Scientist: The target is the Toprim domain of recombination protein RecR from Prochlorococcus marinus: KLICVVAETKDLLALERAREFKGVYHVIGGLISPMDSVGPELLEIRSLVERVSKSEIDEIILALTPSVEGDTTSLYIGKLLAPFTKVTRIAYGLP

The starting binder is a nanobody: EVQLVESGGGLVQPGGSLTLSCAASGFTSDNYIAAWYRQAPGKKRELVAGISIGGRTNYMDSVKGRFTISRDNAKNSVYLQMNSLRAEDTAVYYCARTDVRRLSIDGELFSWGQGTLVTVSS

Backbone model:
């Protein structure tokens, strides 16, 4: 089964409109941003790890914007989950 | 701060077996993911096996069926059972873990042990 990770609820809605994805979503509530002092502890990343650890999830899809913050967040989540699940990133969300 | 100490490395013949251990001390909890990485001379450190909070595991293709990662939360320890060892398994093996309740922007993602050398040679 697949979990698609998005930053905000609006991203979930956009992906649902496009019908690109069959599975469930995880909204982390933002992106890691050292400039704004937003670290991973302020996002729903712990809950993502717990969810993947307790579920029969085959793959995590990262649908985060191709920005400095999106890249940082994707790298962090990828390194964190790679030991026990497959992680794939898709490009998403340019205006 | 968690401190990790690997043990169990050594010299072994091809086809042999070793069990690596990674004991944690200091501030510990059961809310960690853990992994074993290895680094052969002249090569990049590579993920060998990992284990989630709930015991879900993953392995690199070349070790599937030969290596088994496990955890014993009561002993604050993670293990790597290595069977059917080959010369290409020669490397320094590192354990790594991160407590998902203590994620931080400014820290290293994983805490690392100092490594234990495994040499597979005739």
């Amino acid at each position: 089964k697949l979990i698609c990770v998005v930053a905000e609820t609006k991203d979930l809605l956009a992906l649902e409109r496009a019908r690109e994805f069959k599975g469930v979503y995880h909204v982390i509530g933002g992106l890691i941003s050292p400039m704004d002092s937003v670290g991973p502890e302020l996002l729903e990343i712990r809950s993502l790890v717990e969810r993947v650890s307790k579920s029969e999830i085959d793959e995590i899809i990262l649908a985060l914007t191709p920005s400095v913050e999106g890249d940082t967040t994707s790298l962090y989540i990828g390194k964190l989950l790679a030991p026990f699940t497959k992680v794939t990133r898709i490009a998403y969300g340019l205006p | 701060e968690v401190q990790l100490v690997e043990s169990g490395g050594g010299l072994v013949q091809p086809g042999g077996s070793l069990t690596l251990s990674c004991a944690a001390s200091g501030f510990t909890s059961d809310n960690y993911i853990a992994a074993w990485y290895r680094q052969a001379p002249g090569k990049k450190r590579e993920l060998v096996a990992g284990i989630s909070i709930g015991g879900r595991t993953n392995y690199m293709d070349s070790v599937k069926g030969r290596f088994t990662i496990s955890r014993d939360n009561a002993k604050n320890s993670v293990y790597l059972q290595m069977n059917s060892l080959r010369a290409e398994d020669t490397a320094v093996y590192y354990c790594a873990r991160t407590d998902v309740r203590r994620l931080s922007i400014d820290g290293e993602l994983f805490s690392w042990g100092q490594g234990t050398l495994v040499t597979v040679s005739s």

How does it sit, numbering each chain sequentially?

Colleague: Its CDR3 lies against the target helices carrying I45 and L80, while CDR1, CDR2 and framework L47 surround the target's P83–F84 loop. All structures and binding effects here are computed predictions, not experimental measurements.

Scientist: Binder S52 touches target S53 and F84. Does the S52Q variant outperform the starting design?

Colleague: No, predicted binding is far worse. Glutamine reaches target V52 and the S53 backbone, but binder G50 loses its backbone hydrogen bond to target P83. The longer side chain may displace CDR2.

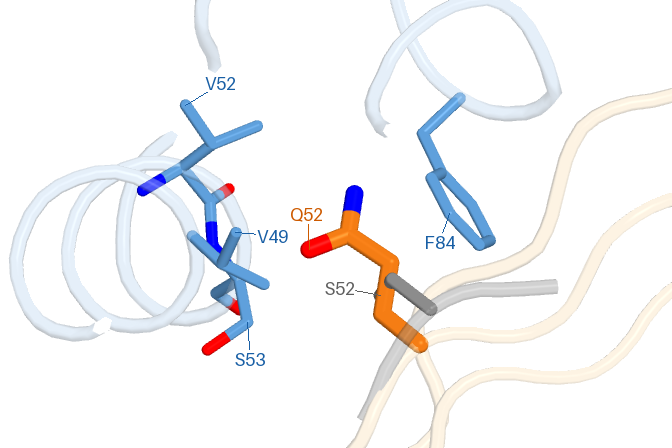
S52Q beside target V52, S53 and F84, with the old side chain gray, the new orange and target residues blue. Throughout, dashed lines are the polar contacts of just the one model drawn; the text counts only contacts that most of the models share.

Scientist: Binder I33 rests on target L80 and F84. Might I33L weaken binding?

Colleague: Yes, it is predicted to be much weaker. Leucine adds target V49, but binder S52 and R56 lose interactions with target F84, suggesting that shape matters here.

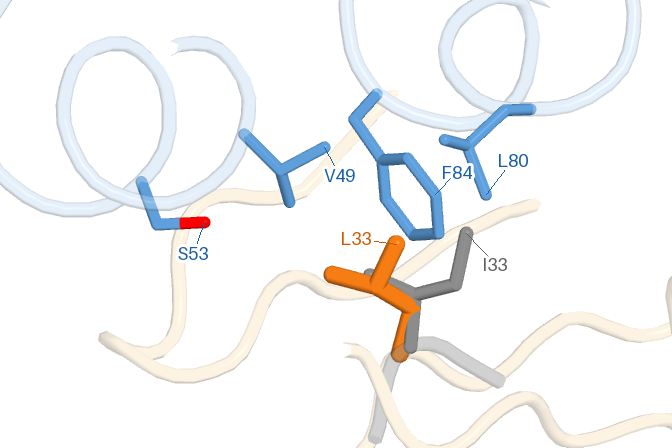
I33L with target V49, L80 and F84.

Scientist: Binder T57 only grazes target F84. Would you keep T57S or drop it?

Colleague: Either way; predicted binding hardly shifts, so the parent stays. Serine is equally peripheral, which probably makes the methyl group dispensable.

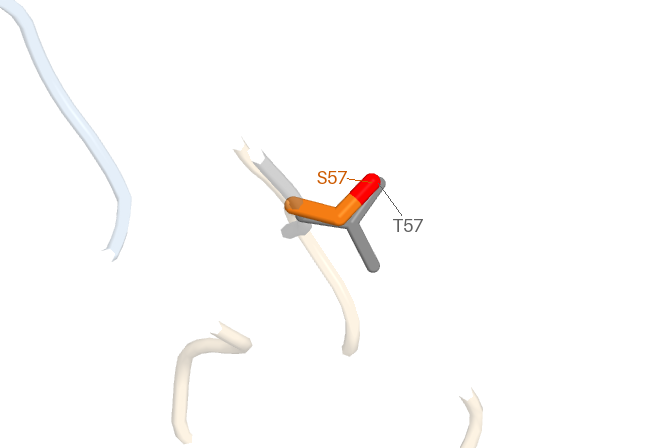
T57S, with no target residue near enough to show.

Scientist: In CDR3, I105 meets target I32, P34 and G39. Does I105L outperform the parent?

Colleague: Yes, slightly, in the prediction, and it becomes the parent. Leucine trades target I32 for P40, perhaps fitting this proline-rich surface a little better.

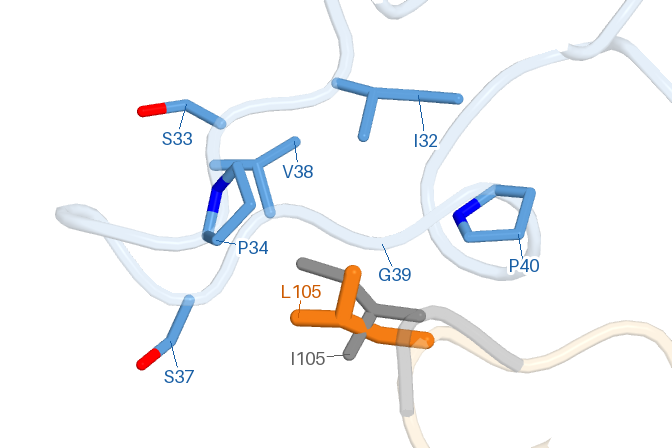
I105L with target I32, P34, G39 and P40.

Scientist: In CDR2, R56 hydrogen-bonds to target T85 and the backbone of S55, I57 and F84. Does R56K make a weaker binder?

Colleague: Stronger, in fact, by prediction, so it carries forward. Lysine bonds to the target backbone at V52 and I57, while binder I33 gains target V49 and P83. Its compact charged tip may suit those carbonyls and let neighbours settle closer.

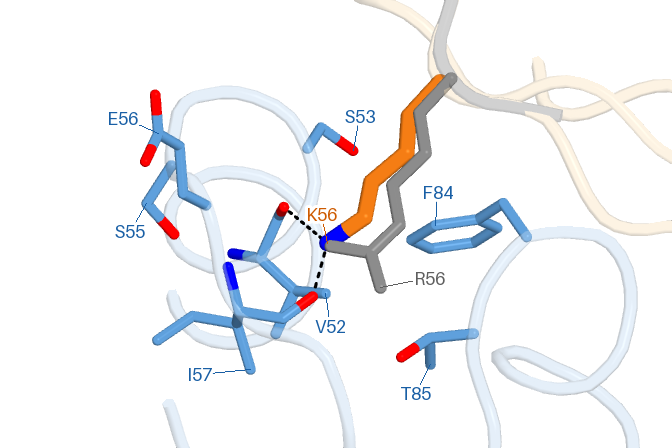
R56K with target V52, I57, F84 and T85.

Scientist: Binder I33 now sits among target V49, L80, P83 and F84. Keep I33F or drop it?

Colleague: Drop it; modelled binding suffers badly. Phenylalanine gains target S53 but loses L80 and P83, and the nanobody shifts. The ring seems too bulky.

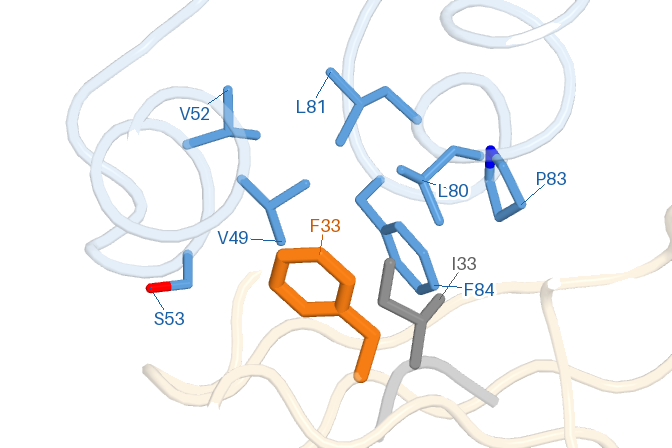
I33F with target V49, S53, L80, P83 and F84.

Scientist: Binder R101 lies against target R46, positive beside positive. Does R101D beat the parent?

Colleague: No, it is predicted to underperform. Aspartate forms a salt bridge with target R46 but approaches negative E50, and binder I33 loses target V49. It may simply exchange one repulsion for another while sacrificing packing.

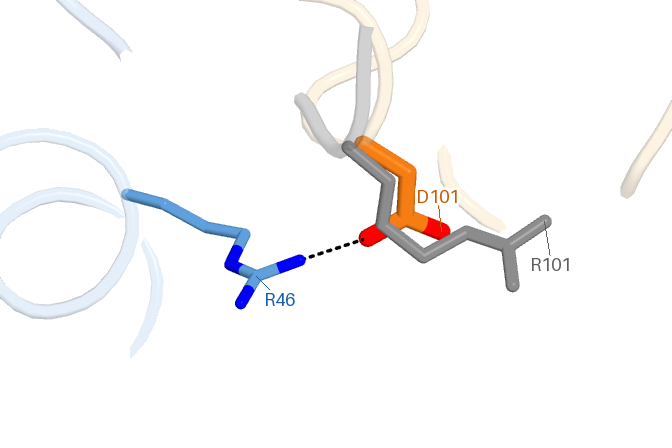
R101D with target R46.

Scientist: Binder G50 bonds to the backbone of target P83, and binder L109 covers target Y76, K79 and L80. I wonder whether G50V with L109D weakens binding.

Colleague: Yes, greatly, according to the prediction. No reliable binding arrangement emerges. Valine could crowd the target loop, or aspartate could put charge on a greasy patch, but the mutations cannot be separated.

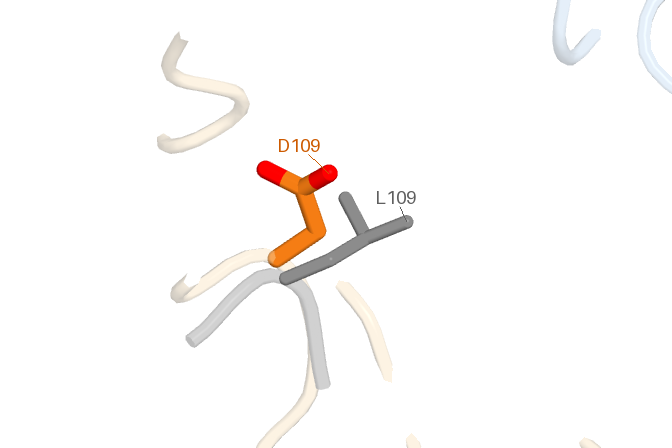
L109D with the parent overlaid on the variant's pose and no target residue within drawing range.

Scientist: Binder S104 skims target P40, E41 and Y76. Is S104V worth keeping?

Colleague: No; computed binding suffers. Valine stays marginal, while binder L103 loses target P40 and binder L105 swaps target G39 for I32. Branching may distort CDR3.

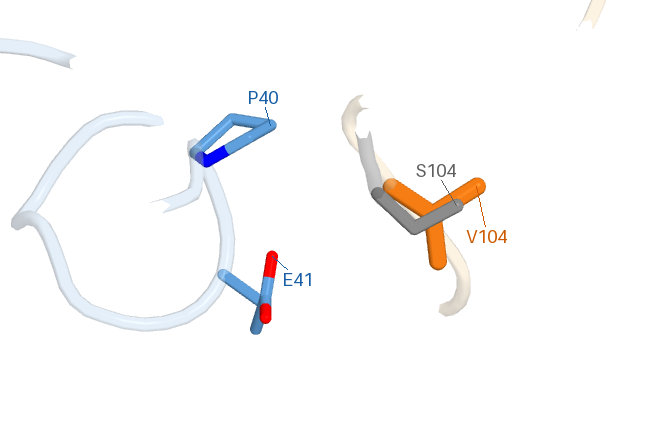
S104V with target P40 and E41.

Scientist: Binder N58 bonds to the target backbone at A82 and P83 and touches F84; binder T98 brushes target L80. Does N58R with T98V outperform the parent?

Colleague: Yes, predicted binding improves, and both carry forward. Arginine lies along target P83 through K86, bonding to the backbone of A82 and T85. Binder V98 hardly reaches the target, so arginine looks the likelier contributor, though this pair cannot establish that.

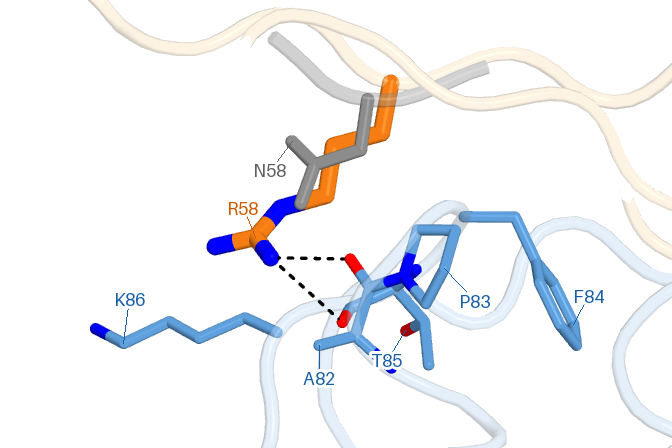
N58R with target A82 through K86.

Scientist: Binder K56 now bonds to the target backbone at V52, S55 and I57; binder L103 contacts target P40, I45 and L80. Does K56R with L103I weaken binding?

Colleague: Yes, the predicted loss is large. Arginine retains those bonds, while isoleucine loses target P40 and L80 and gains Y76. The bond from binder G50 to target P83 also goes. Either mutation could be unseating the nanobody.

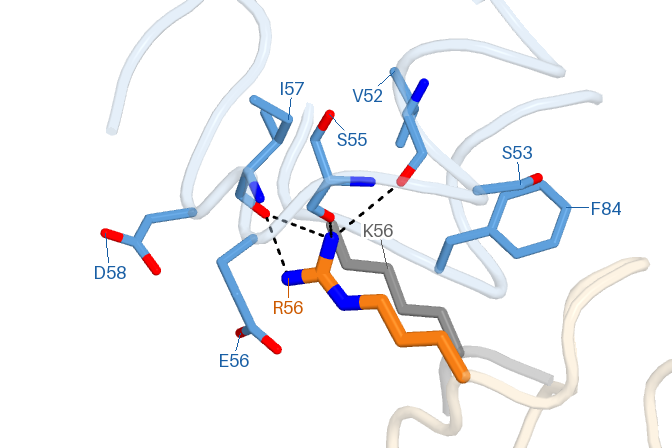
K56R with target V52, S55, E56 and I57.

Scientist: Binder R58 spans target A82 through K86. Would you keep the reversal R58N, with binder V98 still present?

Colleague: Drop it; predicted binding suffers. Asparagine regains the backbone bond to target P83 but gives up T85 and K86. This isolates a benefit from arginine, probably its reach.

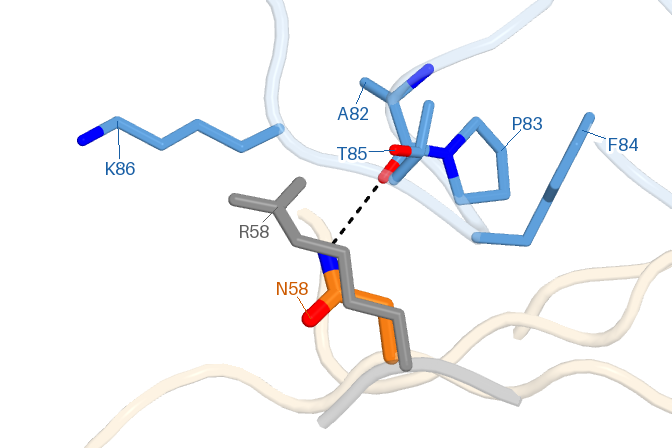
R58N with target A82 through K86.

Scientist: In CDR1, A35 sits against target P83. Does A35W bind better than the parent?

Colleague: No, it is expected to bind far worse, and its placement is uncertain. There is probably no room for tryptophan so close to the target loop.

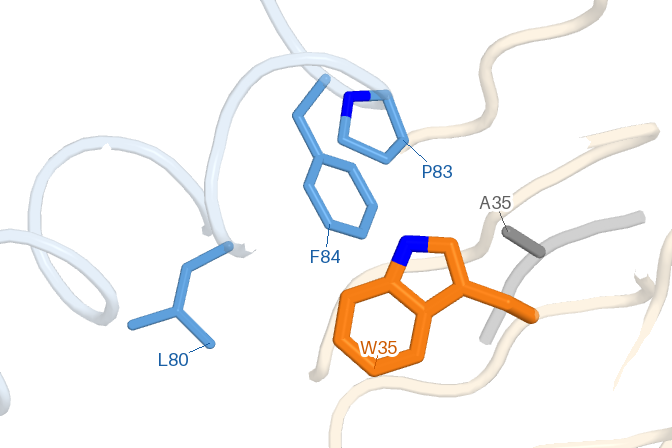
A35W with target L80, P83 and F84.

Scientist: Binder K56 holds the target backbone at V52, S55 and I57. Could you tell me whether K56H weakens binding?

Colleague: Yes, severely, as modelled. Histidine bonds to the target backbone at S53 and S55, missing V52 and I57. Shorter and mostly neutral, it probably cannot replace lysine's amine.

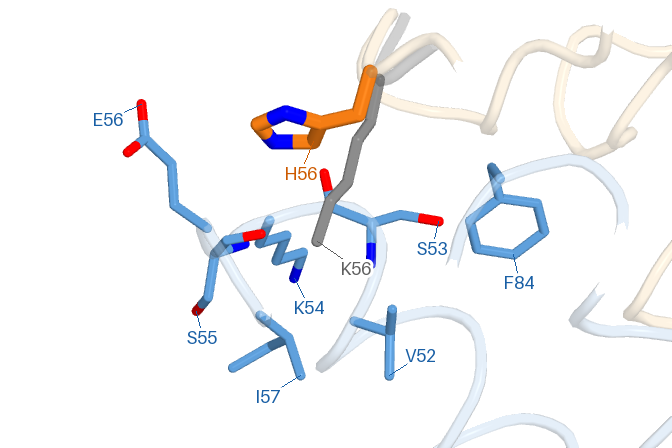
K56H with target V52, S53, S55 and I57.

Scientist: Binder L103 nestles among target P40, I45 and L80. Keep or drop L103Y?

Colleague: Drop it; predicted binding falls steeply, with no trustworthy docking position. A large ring with a polar tip may not fit this hydrophobic site.

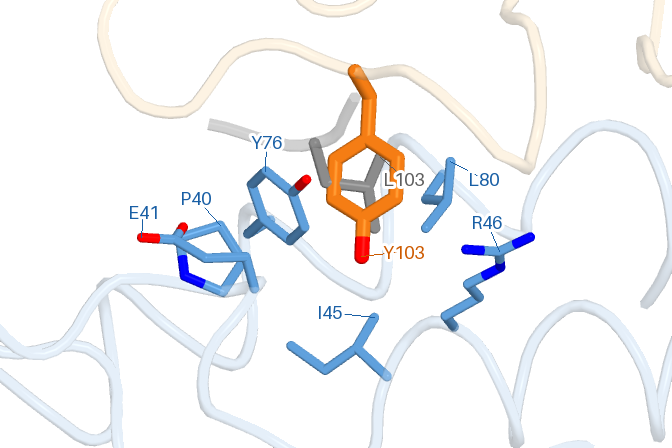
L103Y with target P40, I45, Y76 and L80.

Scientist: Binder A34 scarcely meets target P83, while binder L109 leans on target Y76, K79 and L80. Does A34N with L109V outperform the parent?

Colleague: No, they are predicted to perform alike, so the parent stays. Asparagine remains peripheral and valine keeps leucine's partners, suggesting that a smaller hydrophobic residue can serve there.

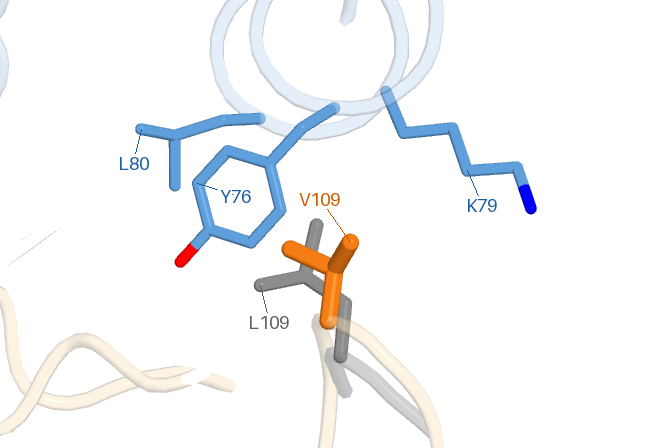
L109V with target Y76, K79 and L80.

Scientist: K56I replaces the amine that bonds to target V52, S55 and I57. Is that variant weaker?

Colleague: Yes, far weaker in the prediction. Isoleucine touches target S53, S55 and E56, but its side chain cannot donate hydrogen bonds, a likely cause. Binder I33 also loses target V49 and P83.

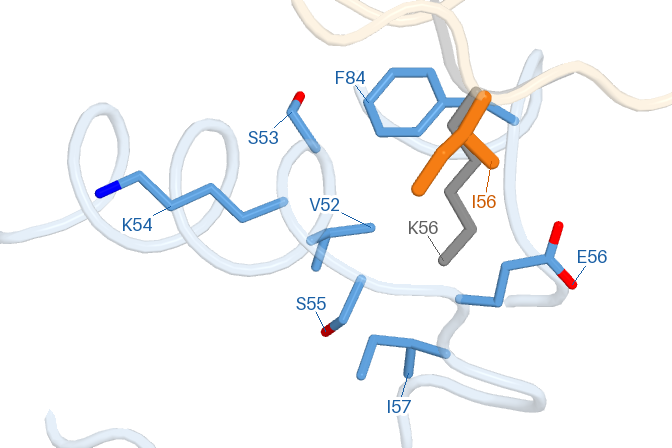
K56I with target S53, S55, E56 and I57.

Scientist: Which design comes out best overall?

Colleague: The one carrying R56K, N58R, T98V and I105L, predicted to bind far better than the start, with a confidently modelled interface: EVQLVESGGGLVQPGGSLTLSCAASGFTSDNYIAAWYRQAPGKKRELVAGISIGGKTRYMDSVKGRFTISRDNAKNSVYLQMNSLRAEDTAVYYCARVDVRRLSLDGELFSWGQGTLVTVSS

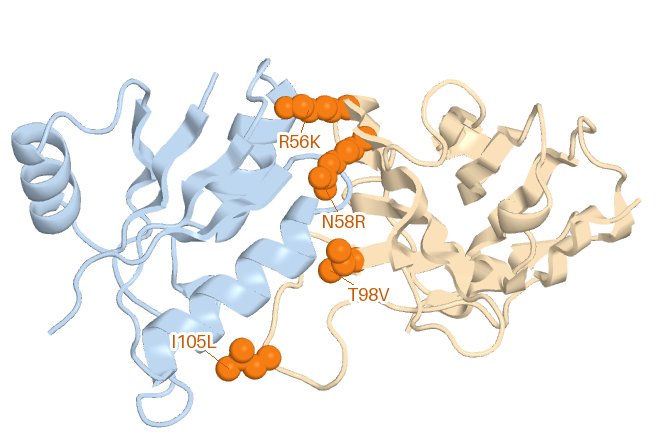
The final complex, with the target pale blue, the binder pale orange and mutated side chains as orange spheres.

Scientist: So what does this target want from a binder?

Colleague: The predictions favor long, positive hydrogen-bond donors facing the target's backbone, matched to each site: lysine at binder position 56 and arginine at 58. They also favor medium-sized aliphatic residues on its hydrophobic surfaces. Binder I33 covers target V49, L80, P83 and F84; binder L103 meets target P40, I45 and L80; and binder L105 has a slight edge near target P34 and P40. Leucine or valine appears acceptable at binder position 109.

They favor keeping binder A35, G50 and S52 small around target P83 and F84, although the evidence for glycine comes from a paired mutation. On the binder, they argue against aromatics at 33, 35 and 103, leucine at 33, histidine or isoleucine at 56, valine at 104 and aspartate at 101, where even a new salt bridge comes with weaker predicted binding.